Q: The target is a GyrI-like domain-containing protein from Microbacterium: MSVFPAEPFDGIEQITVEPTPIAVVRHVGLRLSDLARVFDPAYTALARAFAEGALVPAGPAGPALAVYHGDAMAEFDLEIGFPVEAAPSAPLTVDGIEISASALPGGSALATTHIGGFEGLGAAWAGLYGEAASRGLERSGDWIEIYVSDPRTTAETDLRTDLVLGIEAPASPDV

The starting minibinder is: DFEFLRRALEQTKNREVKRLILMEYAFEVVHKYIYRRMRRLARGDGEDDYEELLEYLDTMDFLQELYDEFLA

Modelled complex:
């Protein structure tokens, strides 16, 4: 199952994430309170880089996304960006912000779709974490938010955000 | 509602359930701020809402205090 389905996920689905090229702004060692300061500058720099043709001629290959690694209630790293058909060959600086090549973390994940504004997004994430625990799946430490709908043109009640929680296969008793 | 949240944490004995309760609330608060700000910026409405930013930061500080109290 694709990480970028045209249709919303049906409840909680287990999927395989393919390593997909992304162009990103990277931050390390964040806490949730730091998120107030990082998204706007990142997307502003990326939008300018795409508009000026500095990243790739075709622009982004899909929706805006955020890739997290670490512990949501402690410290985590963050990559803010877009999928691209080809990753940039070298880092680029726009407005003092470095944009670089990366990839989606490949592997197994639990995924779901949230329709609407922010209300219930916390419950949706808690639901994914709880479902992983219920199935005996260890979390990989990666989690991805995909902003499928454009916040400028989509009514709040119709906003679509896809949530992807990285997991590992159940521990093999042979290892 | 912080009073409801504190009461829920006090009534729950399982540490991992406490963690999920706090995580749910923290993510809700973070996404409230992020989504409202993204929509404001998409409409060209600048970064001039200091009251909203201060409320967010105060709330995240309080959630950190709850984490330290119940999970540290």
């Amino acid at each position: 199952m694709s990480v970028f389905p045209a249709e919303p996920f049906d409840g909680i689905e287990q999927i395989t994430v393919e390593p997909t090229p992304i162009a990103v702004v990277r931050h390390v060692g964040l806490r949730l309170s730091d998120l107030a300061r990082v998204f706007d500058p990142a997307y502003t720099a990326l939008a300018r880089a795409f508009a000026e043709g500095a990243l790739v001629p075709a622009g982004p290959a899909g929706p805006a996304l955020a890739v997290y690694h670490g512990d949501a209630m402690a410290e985590f790293d963050l990559e803010i960006g877009f999928p691209v058909e080809a990753a940039p060959s070298a880092p680029l600086t726009v407005d003092g912000i470095e944009i670089s090549a990366s990839a989606l973390p490949g592997g197994s994940a639990l995924a779901t779709t949230h329709i609407g504004g922010f209300e219930g997004l916390g419950a949706a994430w808690a639901g994914l974490y709880g479902e992983a625990a219920s199935r005996g799946l260890e979390r990989s430490g990666d989690w991805i938010e995909i902003y499928v709908s454009d916040p400028r043109t989509t009514a709040e009640t119709d906003l679509r955000t896809d949530l992807v929680l990285g997991i590992e296969a159940p521990a093999s008793p042979d290892v | 509602d912080f009073e409801f949240l504190r009461r829920a944490l006090e009534q729950t004995k399982n540490r991992e359930v406490k963690r999920l309760i706090l995580m749910e609330y923290a993510f809700e608060v973070v996404h409230k701020y992020i989504y409202r700000r993204m929509r404001r910026l998409a409409r060209g409405d600048g970064e001039d809402d200091y009251e909203e930013l201060l409320e967010y930061l105060d709330t995240m500080d309080f959630l950190q205090e709850l984490y330290d109290e119940f999970l540290a």

A: Every structure and binding outcome here is predicted, and none is measured.

Q: Binder Ile34 touches target Leu35 and Phe39, Tyr56 hydrogen-bonds to the target's Leu32 backbone, and Met60 lies against target Leu32 and Ser33. Is I34M+Y56M+M60T predicted to be the better binder?

A: No, predicted far worse, so the starting design remains the parent. Met34 keeps the same partners, but Met56 reaches only target Ala36 and Thr60 only target Ser33. Withdrawing both positions from target Leu32 may be the cost.

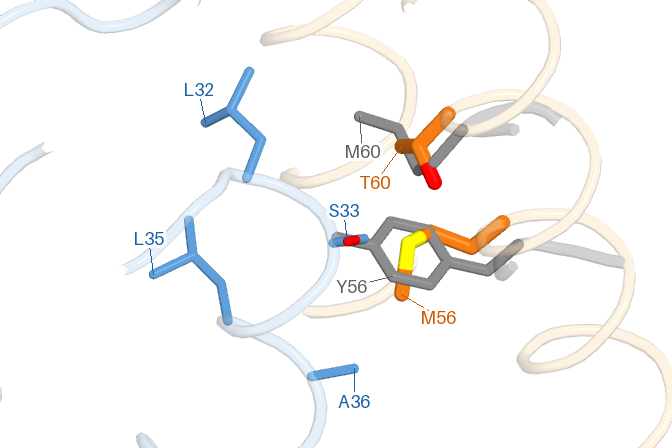
Y56M+M60T beside target Leu32, Ser33 and Ala36, with old side chains gray, new ones orange and target residues blue. Here and below, any dashes link polar atoms that lie close in one sampled model; the discussion ignores those that don't recur across predictions.

Q: Binder Lys32 rests on target Phe118, and Tyr67 on target Met73. Tyr35 sits among target Gly117, Phe118, Leu121 and Leu159, hydrogen-bonding to Thr161. What happens with K32H+Y35L+Y67F?

A: Predicted binding gets weaker. His32 and Phe67 keep their partners, while Leu35 gains target Tyr147 but loses Gly117, Leu159 and Thr161. Leucine may be too short to span that patch.

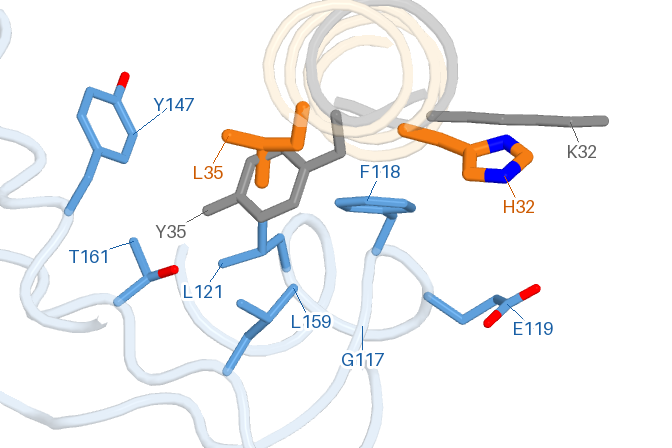
Y35L+K32H near target Phe118, Leu121, Tyr147 and Thr161.

Q: Binder Phe27 nestles against target Leu32, Ala72 and Trp125, Ala42 against target Arg152, and Met60 against target Leu32 and Ser33. What verdict would you give F27Y+A42D+M60Y?

A: Very unfavourable; computed binding falls sharply. Tyr60 keeps its neighbours, Tyr27 trades target Ala72 for a hydrogen bond to Trp143, and Asp42 has no stable contact. Placing a hydroxyl in a greasy pocket could be costly, though its effect isn't isolated.

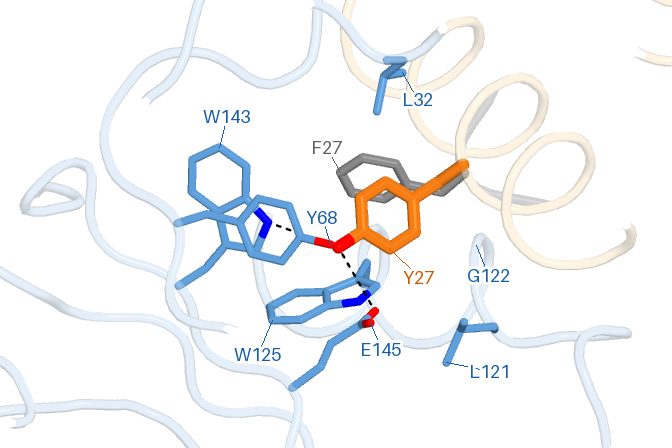
F27Y among target Leu32, Trp125 and Trp143.

Q: L20V+E28D+Y35F alters binder Leu20, on target Tyr129, and Glu28, which hydrogen-bonds to the target backbone at Gly120, Leu121 and Gly122. It also removes the Tyr35 hydroxyl bonded to target Thr161. Would dropping it mean missing a better binder?

A: No, drop it; predicted binding declines. Val20 shifts to target Ala126, and Phe35 keeps its packing without the hydrogen bond. Asp28 bonds only to target Gly122, suggesting that glutamate's extra length is needed to engage the whole loop.

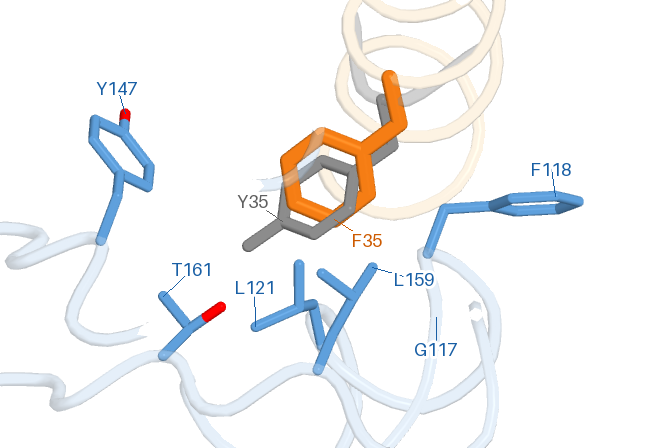
Y35F beside target Phe118, Leu159 and Thr161.

Q: Binder Tyr33 touches target Ala36, Leu57 grazes target Ser33, and Arg39 hydrogen-bonds to the target backbone at Pro151 and Thr154. Would you expect Y33L+R39S+L57F to loosen the hold?

A: Yes, the modelled hold loosens. Leu33 and Phe57 both meet target Ala36, but Ser39 has no lasting partner. Serine is probably too short to reach that loop's carbonyls.

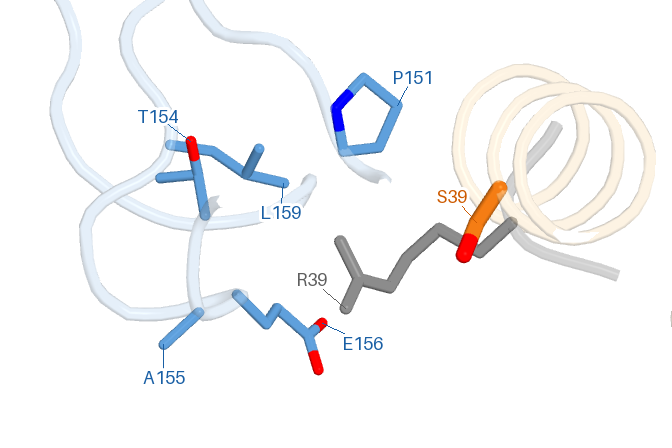
R39S near target Pro151, Thr154 and Glu156.

Q: Binder Leu20, Tyr33 and Ala42 contact target Tyr129, Ala36 and Arg152, respectively. What is the expected effect of L20W+Y33F+A42W?

A: It is expected to diminish binding greatly. Those contacts survive, while Trp20 adds target Gly130 and Ala133, and Trp42 adds target Pro151. The contacts don't explain the loss.

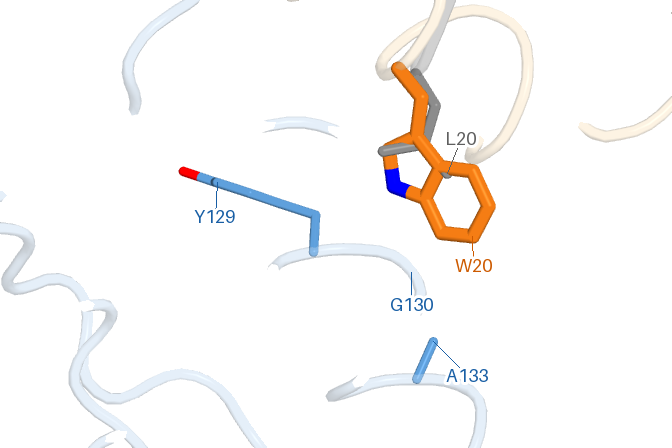
L20W beside target Tyr129, Gly130 and Ala133.

Q: Binder Glu24 lies along target Gly122, Ala123 and Ala126, with Tyr33 on target Ala36. Is E24L+Y33Q predicted to bind better?

A: No, predicted much worse. Gln33 keeps its partner, but Leu24 loses target Ala126. Elsewhere, binder Tyr56 leaves target Leu32 and Ser33, and Tyr35 leaves target Leu121, which may mean the binder sits less snugly overall.

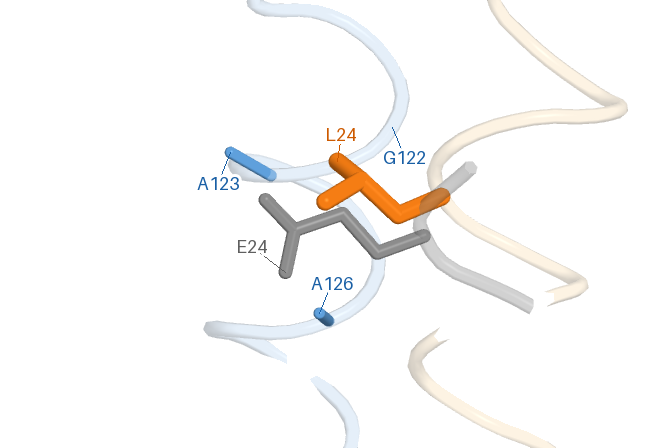
E24L alongside target Gly122, Ala123 and Ala126.

Q: Binder Glu28 bonds to the target loop from Gly120 to Gly122, His31 to target Glu145, and Tyr56 to target Leu32. What happens if we go with E28G+H31N+Y56F?

A: Computed binding gets far weaker. Asn31 preserves its hydrogen bond, Phe56 cannot, and Gly28 only brushes the loop. Losing a carboxylate suited to accepting backbone hydrogen bonds likely contributes.

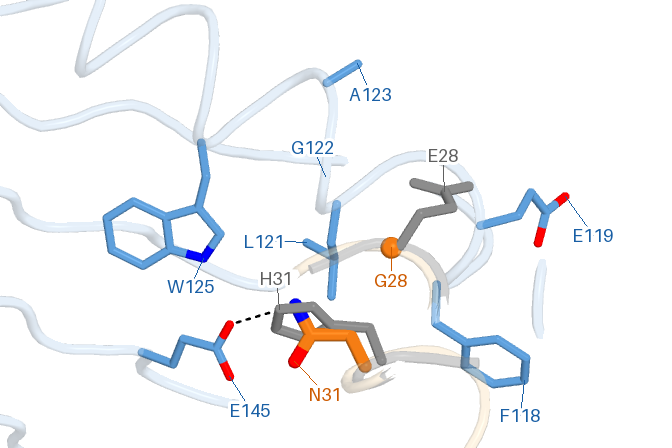
H31N+E28G near target Leu121, Gly122 and Glu145.

Q: Binder Arg19 forms a salt bridge with target Asp71, while Glu24 and Glu28 meet the stretch around target Gly122. What is your verdict on R19H+E24I+E28H?

A: Strongly unfavourable in the prediction. His19 hydrogen-bonds to target Asp71, Ile24 loses target Ala123, and His28 merely leans on target Phe118. The missing backbone bonds at position 28 are again a plausible cause.

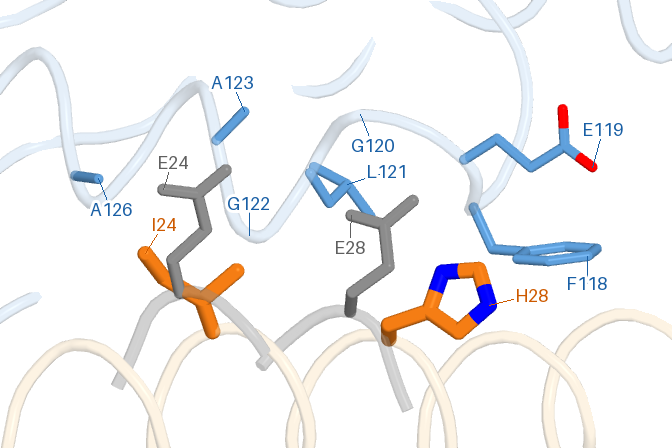
E28H+E24I along the target stretch from Phe118 to Ala123.

Q: Binder Lys32 touches target Phe118, and Gln64 skims target Arg31. If I drop K32E+Q64N, do I miss a better binder?

A: No; modelled binding declines. Glu32 still meets target Phe118, and Asn64 has no consistent partner. Added negative charge near target Glu119 might be unwelcome, but the contacts give no clear answer.

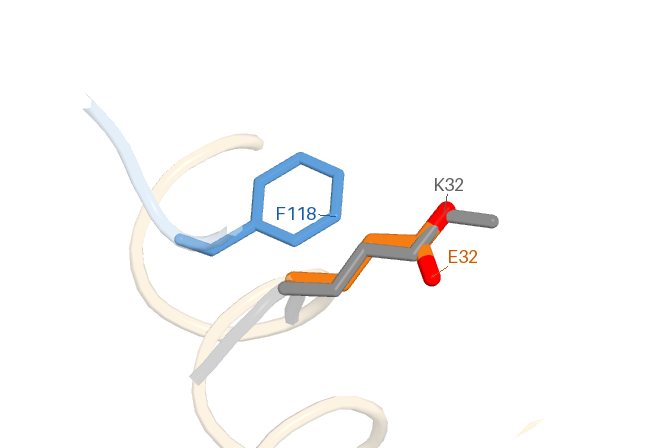
K32E beside target Phe118.

Q: E28I+A42L replaces the binder's loop-bonding Glu28 and its Ala42, on target Arg152. Would you expect a looser hold?

A: Yes, the predicted hold is far looser. The binder's placement is too uncertain to describe contacts, although isoleucine's side chain cannot supply glutamate's hydrogen bonds.

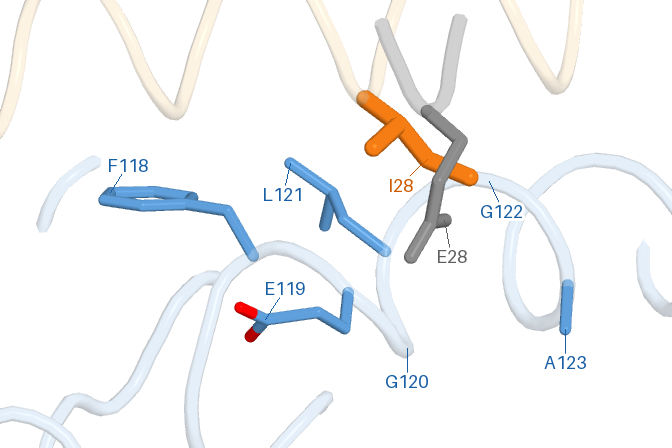
E28I with target Gly120, Leu121 and Gly122.

Q: Binder Tyr33, Tyr56 and Met60 together cover target Leu32, Ser33 and Ala36. What is the expected effect of Y33S+Y56H+M60F?

A: Essentially none is expected, so the starting design is still the parent. Ser33 scarcely reaches target Ala36, His56 bonds to the target's Ser33 backbone, and Phe60 covers target Leu32 and Ser33. This patch seems to accept another way of combining packing with a backbone bond.

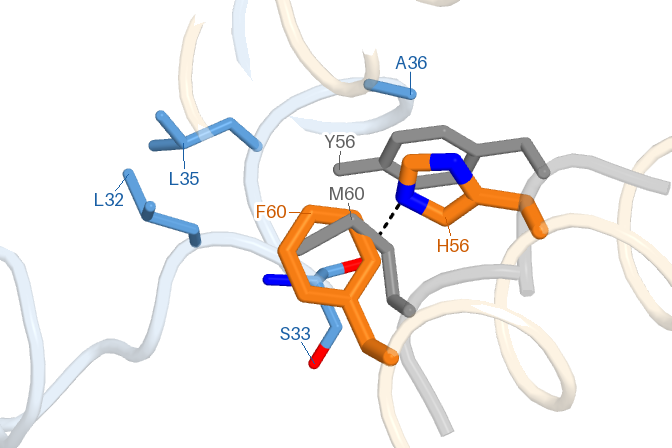
Y56H+M60F near target Leu32, Ser33 and Ala36.

Q: Binder Arg19 pairs with target Asp71 and touches Met73, while Leu20 rests on target Tyr129. Is R19H+L20I predicted to be the better binder?

A: Yes, predicted better, and it becomes the parent. His19 replaces the salt bridge with a hydrogen bond, and Ile20 spans target Ala126 and Tyr129. Binder Leu22, Phe27 and Tyr35 also gain target Met73, Trp143 and Pro151, respectively. Closer packing may explain the gain, but neither mutation can take the credit alone.

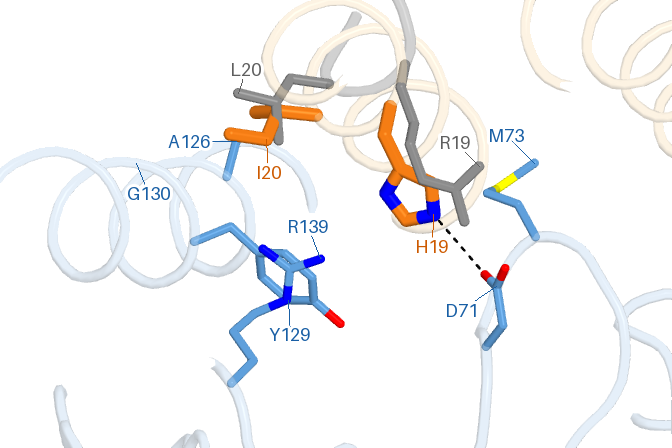
R19H+L20I beside target Asp71, Met73, Ala126 and Tyr129.

Q: In this parent, His19 bonds to target Asp71, Met38 touches target Phe39, Tyr43 and Arg152, and binder Arg39 bonds to target Pro151 and Thr154. What happens with H19Y+M38I+R39K?

A: Predicted binding is roughly unchanged, so the parent stays. Tyr19 adds target Tyr129, Ile38 sits on target Pro151 and Arg152, and Lys39 keeps both backbone bonds but loses target Glu156. Gains and losses may cancel.

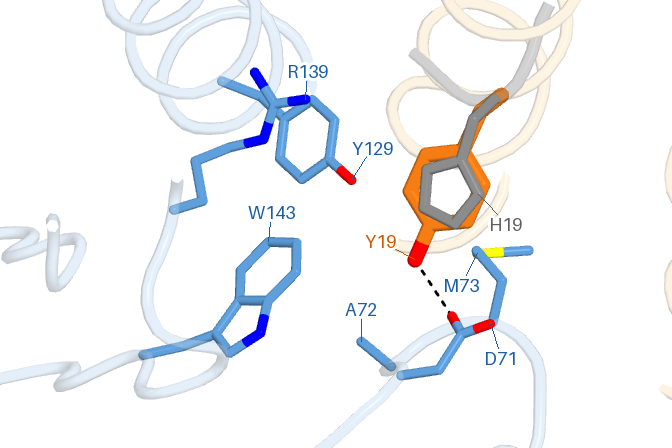
H19Y among target Asp71, Met73 and Tyr129.

Q: Binder Met38 lies against target Phe39, Tyr43 and Arg152, and Gln64 now hydrogen-bonds to target Arg31. How would you judge M38Y+Q64F?

A: Unfavourable; computed binding goes down. Tyr38 touches only target Pro151, and Phe64 exchanges the hydrogen bond for packing against target Arg31, Ser33 and Met73. Binder Tyr35 also loses contacts, so the new rings may disturb the fit.

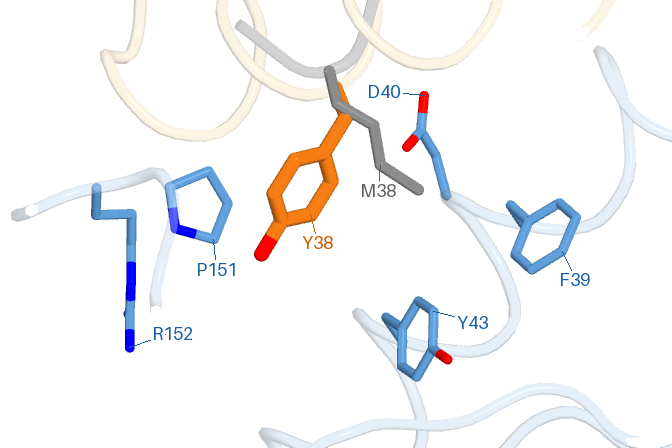
M38Y near target Phe39, Tyr43, Pro151 and Arg152.

Q: Binder Arg37 makes a salt bridge with target Asp40, and Tyr67 rests on target Met73. Would skipping R37N+Y67L cost me a better binder?

A: No, skip it; binding is predicted to decline. Leu67 retains its partner, but Asn37 only grazes target Ala36, and binder Phe27 loses target Trp143. The broken salt bridge is a likely contributor.

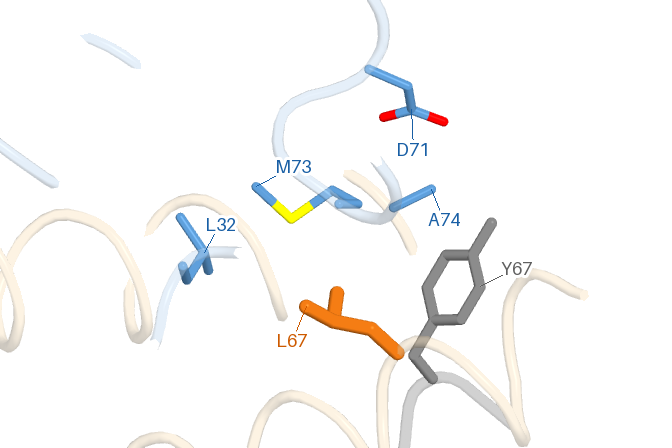
Y67L near target Leu32 and Met73.

Q: Binder His19 meets target Asp71 and Met73, Phe27 meets target Ala72, Trp125 and Trp143, and Ile34 meets target Phe39. Would H19Y+F27L+I34L loosen the hold?

A: No, it is predicted to tighten it, and these mutations are kept. Tyr19 retains the hydrogen bond and adds target Tyr129, Leu27 fits against target Leu32 and both tryptophans, and Leu34 adds target Leu35. Binder Tyr35 loses its bond to target Thr161, which therefore seems dispensable. Since H19Y also appears in a neutral variant, better hydrophobic fit by the leucines may matter, though nothing isolates it.

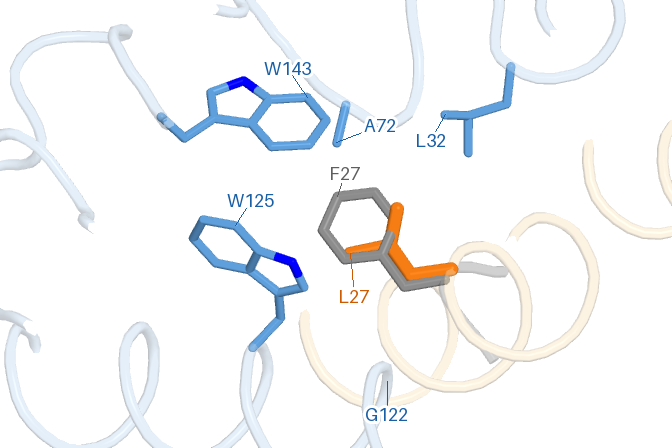
F27L among target Leu32, Trp125 and Trp143.

Q: Which design is best overall?

A: The one carrying R19Y+L20I+F27L+I34L relative to the start, with far better predicted binding and a confidently modelled interface: DFEFLRRALEQTKNREVKYIILMEYALEVVHKYLYRRMRRLARGDGEDDYEELLEYLDTMDFLQELYDEFLA

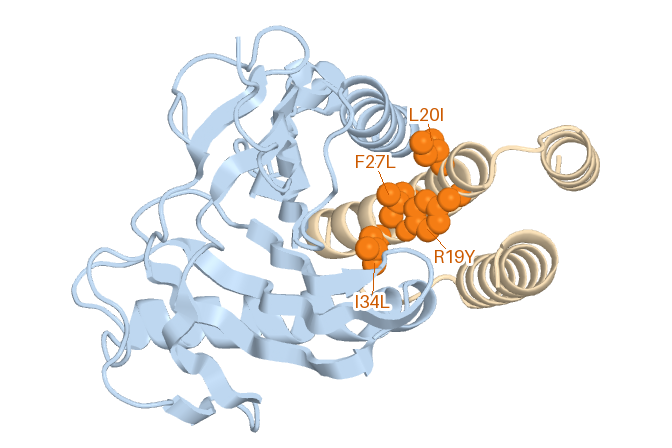
The final complex, with the target pale blue, the binder pale orange and side chains that differ from the start as orange spheres.

Q: What does this target want from a binder?

A: The predictions favour an interface carried mainly by the binder's second helix. Medium-sized hydrophobic side chains suit its packing sites: Ile20 and Met23 on target Ala126 and Tyr129, Leu27 against target Trp125 and Trp143, and Leu34 on target Leu35 and Phe39. Aromatic rings suit position 19, where tyrosine also bonds to target Asp71, and position 35, beside target Phe118.

Among polar binder residues, they favour Glu28 for the target backbone from Gly120 to Gly122, His31 for target Glu145, Arg37 for target Asp40, and a long basic side chain at 39 for the target's Thr154 backbone. On the third helix, positions 56 and 60 appear adaptable provided they still cover target Leu32 and Ser33.

They argue against replacing binder Glu28, making position 24 hydrophobic, shortening 37 or 39 to small polar residues, or enlarging Ala42. Every variant combines mutations, so each of these preferences is an inference.